Engineer: The target is the acyl-CoA thioester hydrolase YbgC from Alphaproteobacteria: MQRSGFRFFFPFRVRYSEIDGQRVVFNAHYLTYYDVTITEYFRALGFDQYEDAKQTGEDFHVVKSTVEYKAPILFDQEIEVGCRVGKLGNSSMTFELAIYLKGGDQALATGEVIWVNTNQATHRPARVPDHIRKLISDREGREVS

The starting design is a 78-residue minibinder: DWSIKLTIEYDNFDDDDDDDLLDDRDYKATVIISKNGDKREITYNLRVDDGGHIVYEDSGDFSRFFFLLFLQFFLRFR

Co-folded model of the target and the binder:
Amino acid sequence: MQRSGFRFFFPFRVRYSEIDGQRVVFNAHYLTYYDVTITEYFRALGFDQYEDAKQTGEDFHVVKSTVEYKAPILFDQEIEVGCRVGKLGNSSMTFELAIYLKGGDQALATGEVIWVNTNQATHRPARVPDHIRKLISDREGREVS
Amino acid sequence: DWSIKLTIEYDNFDDDDDDDLLDDRDYKATVIISKNGDKREITYNLRVDDGGHIVYEDSGDFSRFFFLLFLQFFLRFR
Repeated sequence: MQRSGFRFFFPFRVRYSEIDGQRVVFNAHYLTYYDVTITEYFRALGFDQYEDAKQTGEDFHVVKSTVEYKAPILFDQEIEVGCRVGKLGNSSMTFELAIYLKGGDQALATGEVIWVNTNQATHRPARVPDHIRKLISDREGREVS
Repeated sequence: DWSIKLTIEYDNFDDDDDDDLLDDRDYKATVIISKNGDKREITYNLRVDDGGHIVYEDSGDFSRFFFLLFLQFFLRFR
């Protein structure tokens, strides 16, 4: 997955609480990097998930998370996480992510996270609203399907 | 030299069929470890109740220690 395929990046500096005894980022924490980056992806679009859920009675849930570990991430490194929406289904969004050293082109990890919009009262999948679809297509510079 | 791929998902999820109910608590974790084209796959299945307790599990090839790491993932993605 090439760095040039991403338009949005969120930066992190690796913290002491994120590493194991070998100063390597703990494998579970990669998923937190992805979750924070997705939140910031939407924040950059002016979308507030919490406020939107209060208005619609619908919210997104993670139904699948994938991490491919390619190289270790070390204490005190500066990394950037690229994030894009690769697919929009009827009720689902597929995020594609990759982790790079700041200024680097080699992915340290790649990932996929799938969100499904749901009705809070019924727990059934709900259609991804048109206003969200528009924010994504504007960000990605194309219609996403 | 190594690559590791971890997938955590609802066991009944079909990303082409958005009519599935999301109240099911059956989860599957799949770990694929690859070196020079050789692959090994490890699958772990569990069911979690409304309070976050495991009520069924199939640890397969997983050690007890690796299961604890997997459980921590579930607690964060509820």

Where do they meet?

Analyst: The structures and binding outcomes here all come from a prediction model, not from measurement. The binder's first strand pairs with a target strand through backbone hydrogen bonds to Val63, Ser65, Val67 and Tyr69. A binder loop covers target Ile114, Val116 and Arg124, and the binder's helix rests on target Ala28 and Leu31.

Engineer: In that helix, binder Phe77 touches target Leu31. What does F77Y do?

Analyst: Computed binding is about level, so the starting design remains the parent, the best design so far. The pose shifts, Tyr77 has no stable contact, and binder Glu9 loses its salt bridge to target Lys64.

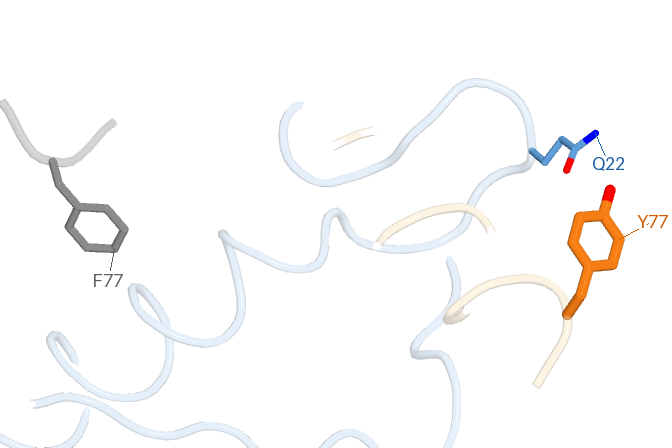
F77Y near target Gln22, with the parent overlaid on the new pose, the old side chain gray, the new one orange and target residues blue. Dashes in these pictures mark polar contacts in a single prediction; only those that persist from model to model count as bonds in the text.

Engineer: Binder Leu6 pairs its backbone with target Val67. How does L6R fare?

Analyst: It brings a large predicted loss, and the binder cannot be placed reliably. A long, charged side chain probably suits the nonpolar surface around Val67 poorly.

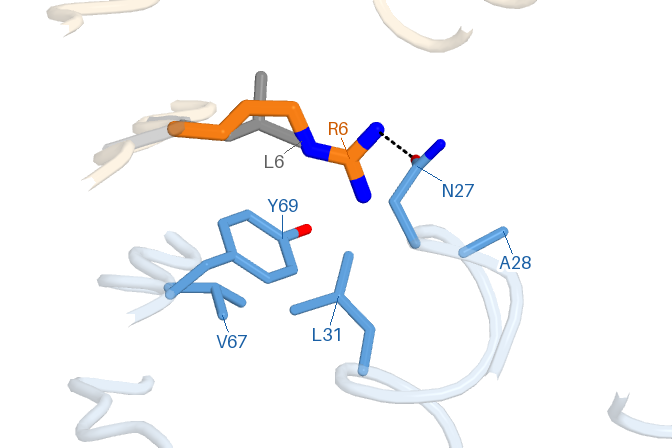
L6R with target Asn27, Ala28, Leu31, Val67 and Tyr69.

Engineer: What about E9L, replacing the strand glutamate that lies against target Lys64 and pairs with its charge?

Analyst: Computed binding goes down. Leu9 still touches Lys64 but cannot form the salt bridge. In a shifted pose, binder Tyr10 gains target Val62, while binder Leu21 and Phe73 leave target Arg124 and Leu31. The cost may lie in that rearrangement, since F77Y loses the bridge without penalty.

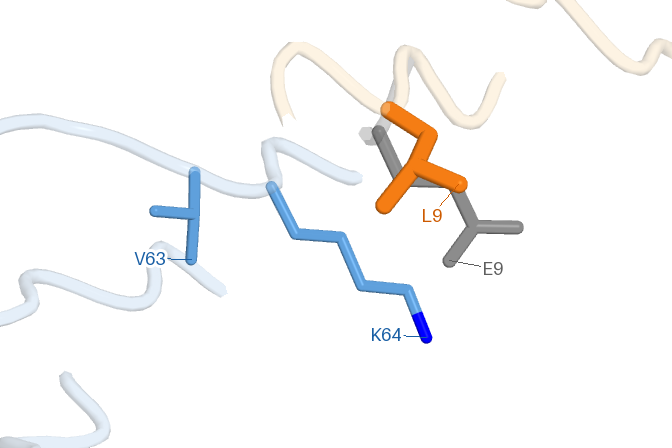
E9L beside target Val63 and Lys64.

Engineer: Suppose E9D shortens that glutamate while K5L replaces the strand lysine resting on target Thr66?

Analyst: The variant underperforms badly in silico, with no dependable pose. Either substitution could be responsible.

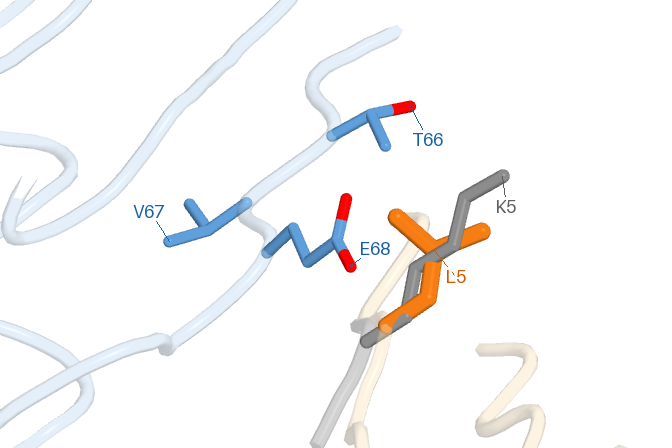
K5L with target Thr66, Val67 and Glu68.

Engineer: In the binder's loop, Phe13 sits on target Val63, Ile114 and Val116. What happens with F13Y?

Analyst: Predicted binding hardly changes, and the parent stays. Tyr13 keeps only Val63 as the pose moves. Binder Leu71 reaches target Asn27, and binder Gln72 meets target Val25 and Phe26, perhaps offsetting losses that include the Glu9 salt bridge.

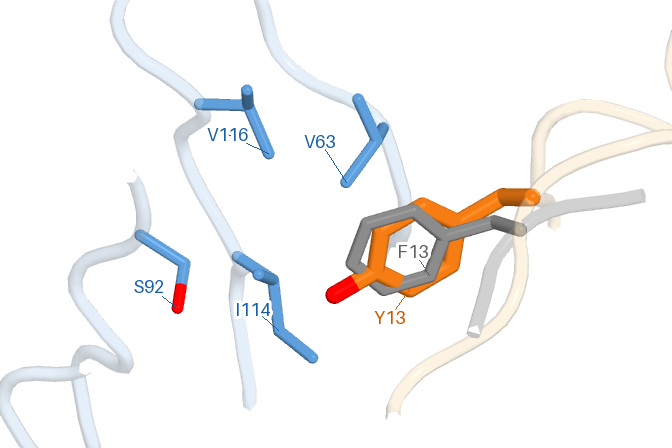
F13Y among target Val63, Ser92, Ile114 and Val116.

Engineer: And L21M, where the loop leucine leans on target Arg124?

Analyst: It ties in silico and is not kept. The pose shifts, Met21 finds no lasting partner, and the Glu9 salt bridge goes. The leucine's contact seems to contribute little.

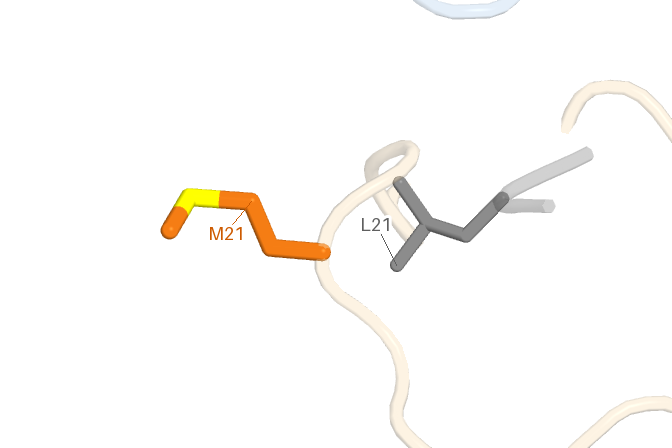
L21M with the parent overlaid on the new pose and no target residue near enough to draw.

Engineer: Back at binder Phe77, on target Leu31, what does the larger ring of F77W do?

Analyst: There is no real predicted gain or loss, so Phe77 stays. Trp77 makes no consistent contact, and the Glu9 salt bridge is absent. With tyrosine behaving alike, this position appears tolerant of different aromatic rings.

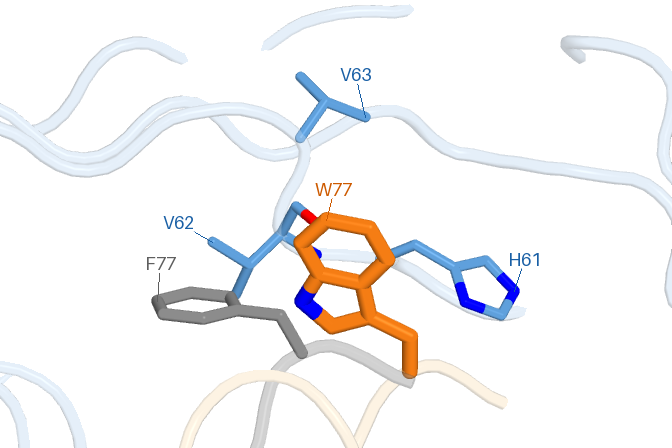
F77W with target His61, Val62 and Val63, the parent overlaid on the new pose.

Engineer: Binder Lys5 touches target Thr66, while binder Thr7 hydrogen-bonds to Thr66 and lies against Lys64. What of K5S with T7E?

Analyst: Computed binding falls sharply, and no trustworthy pose emerges. Losing threonine, whose branched side chain favors strands, may weaken the pairing, but the two effects cannot be separated.

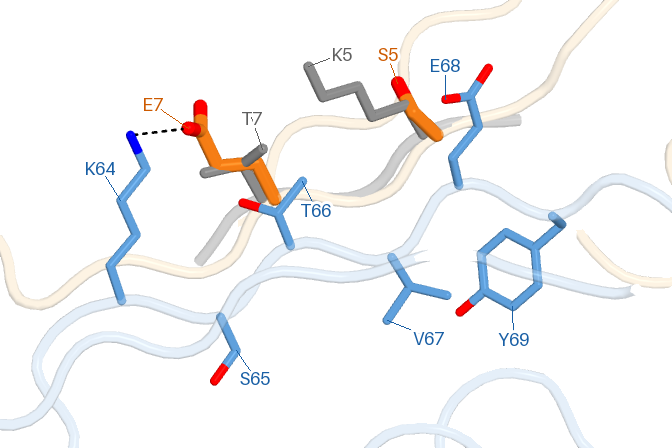
T7E and K5S along target Lys64 through Tyr69.

Engineer: L6D puts an acid at the strand position paired with target Val67. How does it compare?

Analyst: It is far below the parent in predicted binding, and its placement is uncertain. Both charges fare poorly here, suggesting a need for a nonpolar side chain.

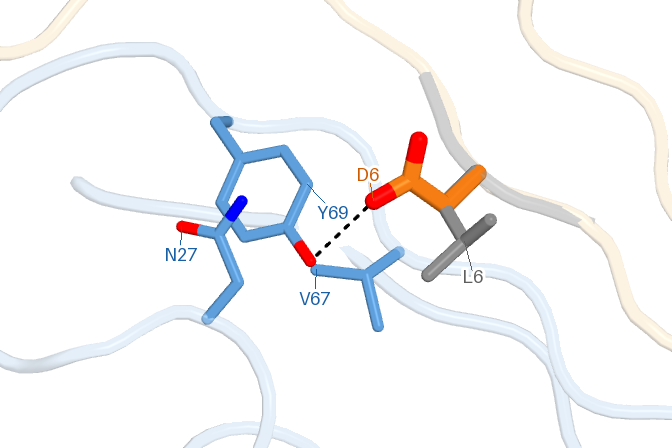
L6D with target Asn27, Val67 and Tyr69.

Engineer: Binder Tyr10 rests on target Val63 and bonds to its backbone. What does Y10M change?

Analyst: Computed binding holds about steady, and the parent is retained. Met10 preserves both interactions, so the ring looks dispensable, although the Glu9 salt bridge and the Leu21 contact disappear.

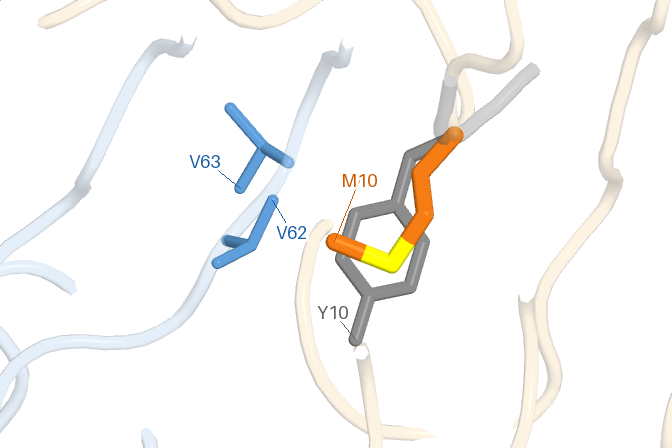
Y10M beside target Val62 and Val63.

Engineer: Leu69, in the binder's helix, has no regular contact with the target. What about L69D?

Analyst: That is a predicted gain, and this variant becomes the parent. Asp69 lies against target Phe26. Binder Ser3 now touches and hydrogen-bonds to target Glu68, binder Leu6 replaces Ile4 in packing against target Tyr69, and the Glu9 salt bridge is lost. The benefit may come from better seating of the strand as well as from the aspartate's own contact.

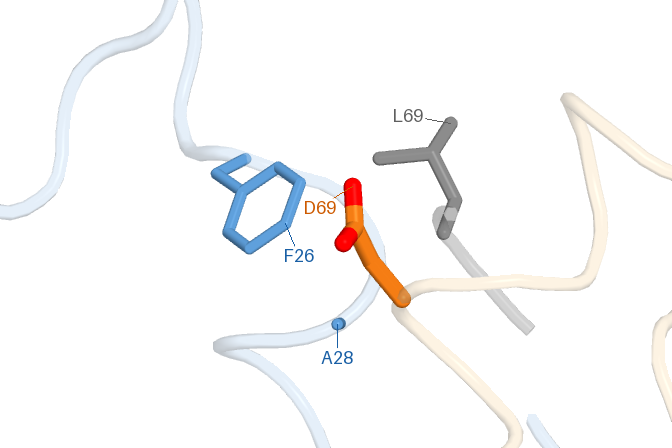
L69D with target Phe26 and Ala28.

Engineer: On this parent, S3L replaces the serine bonded to target Glu68, and I8Q replaces the isoleucine paired with target Ser65. The result?

Analyst: Computed binding drops steeply, leaving no reliable pose. Leucine cannot make serine's side-chain hydrogen bond, and glutamine favors strands less than isoleucine. Either or both could matter.

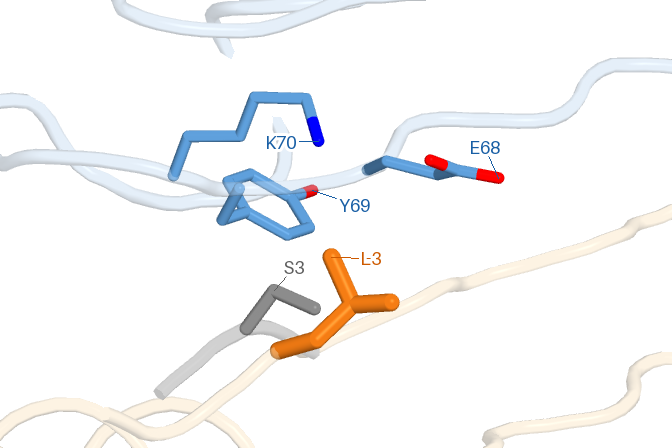
S3L near target Glu68, Tyr69 and Lys70.

Engineer: How about T7W, at the threonine that touches target Lys64 and bonds to Thr66?

Analyst: It underperforms by a wide margin in silico. Trp7 touches both residues but loses the hydrogen bond. The Glu9 salt bridge returns and the loop gains contacts, while binder Ser3 and Phe73 lose packing against target Glu68 and His29. A small side chain with a hydroxyl probably fits here better than a bulky ring.

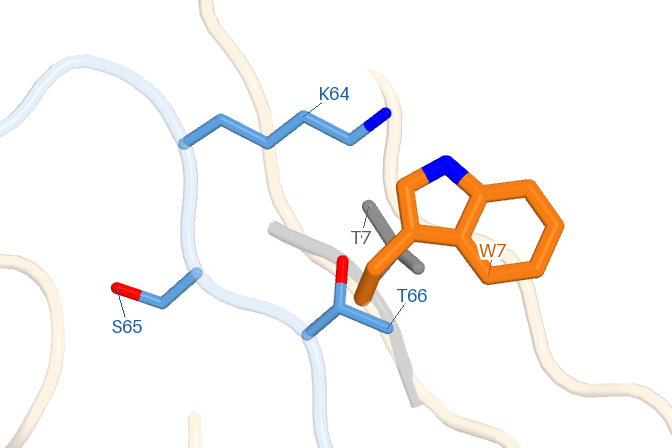
T7W with target Lys64, Ser65 and Thr66.

Engineer: In this parent, binder Glu9 simply rests against target Lys64. What does E9D do alone?

Analyst: The predicted loss is large, with no credible pose. The charge is unchanged, so aspartate's shorter reach or weaker strand preference is the likely cause. This substitution could also account for the earlier result with K5L.

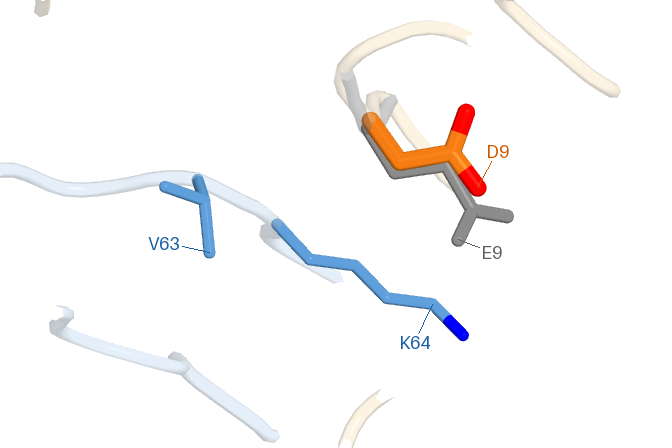
E9D beside target Val63 and Lys64.

Engineer: Binder Ile4 shares a backbone hydrogen bond with target Tyr69. And I4W?

Analyst: Computed binding declines. Trp4 keeps that bond and packs against target Asn27 and Tyr69, but the pose shifts. Binder Ser3, Leu6 and Phe70 lose their packing with target Glu68, Tyr69 and Val67, respectively, so fitting the ring may cost more than it adds.

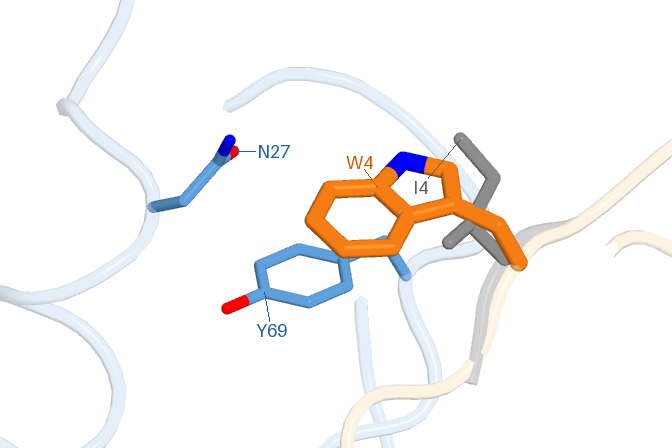
I4W with target Asn27 and Tyr69.

Engineer: Phe73 in the binder's helix touches target Phe26, Ala28, His29 and Leu31. What follows from F73Q?

Analyst: The variant outperforms the parent in silico and takes its place. Gln73 retains Ala28 and Leu31 and adds a hydrogen bond to target Thr32. Its amide likely offers that hydroxyl a partner, which phenylalanine cannot do.

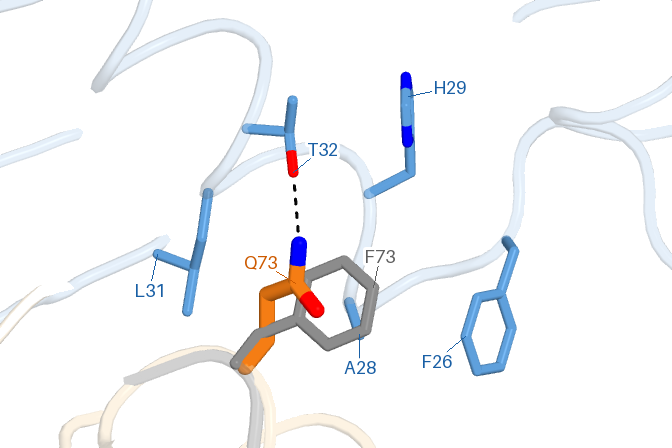
F73Q among target Phe26, Ala28, His29, Leu31 and Thr32.

Engineer: Binder Lys5 now lies against target Thr66 and Glu68, while Asp20 in the binder's loop has no stable contact. What do K5R and D20L do together?

Analyst: Computed binding goes up, and both are kept. Arg5 touches the same residues, and Leu20 only grazes target Pro125. These contacts do not explain the gain, and neither substitution can be credited alone.

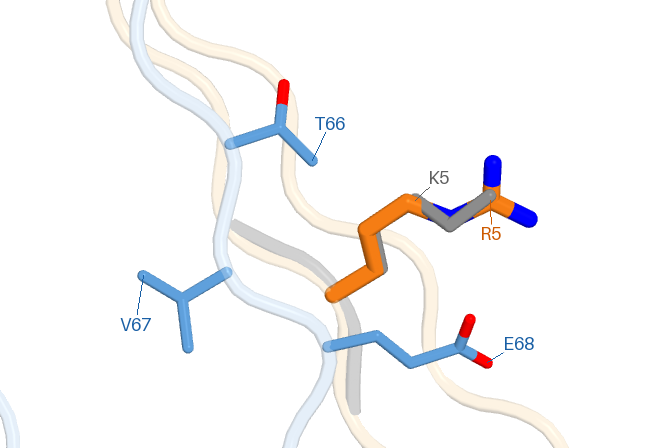
K5R with target Thr66, Val67 and Glu68.

Engineer: Which design is best overall?

Analyst: The one carrying K5R, D20L, L69D and F73Q, with a confidently modelled interface and predicted binding far above the start: DWSIRLTIEYDNFDDDDDDLLLDDRDYKATVIISKNGDKREITYNLRVDDGGHIVYEDSGDFSRFFFLDFLQQFLRFR

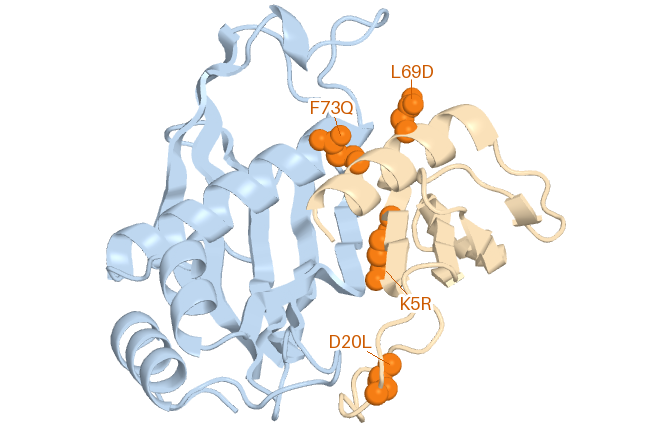
The final complex, with the target pale blue, the binder pale orange and side chains that differ from the start as orange spheres.

Engineer: So what does this target want from a binder?

Analyst: The predictions favor a strand whose residues 4, 6, 8 and 10 pair with the target's backbone from Tyr69 to Val63. On that binder strand they favor nonpolar leucine at 6, hydrogen-bonding threonine at 7 and glutamate at 9, even without its salt bridge. Position 10 accepts tyrosine or methionine.

In the binder's helix, they favor aspartate at 69 and glutamine at 73, with Phe70 and Phe74 covering the target strand. In the final loop, binder Phe13 covers a nonpolar patch and Asp18 hydrogen-bonds to target Asn90 through Ser92, though no variant tests Asp18.

They argue against charge at binder position 6, tryptophan at 4 or 7, and aspartate or leucine at 9. Every large predicted loss involves a change to the pairing strand, while the helix and loop look more forgiving.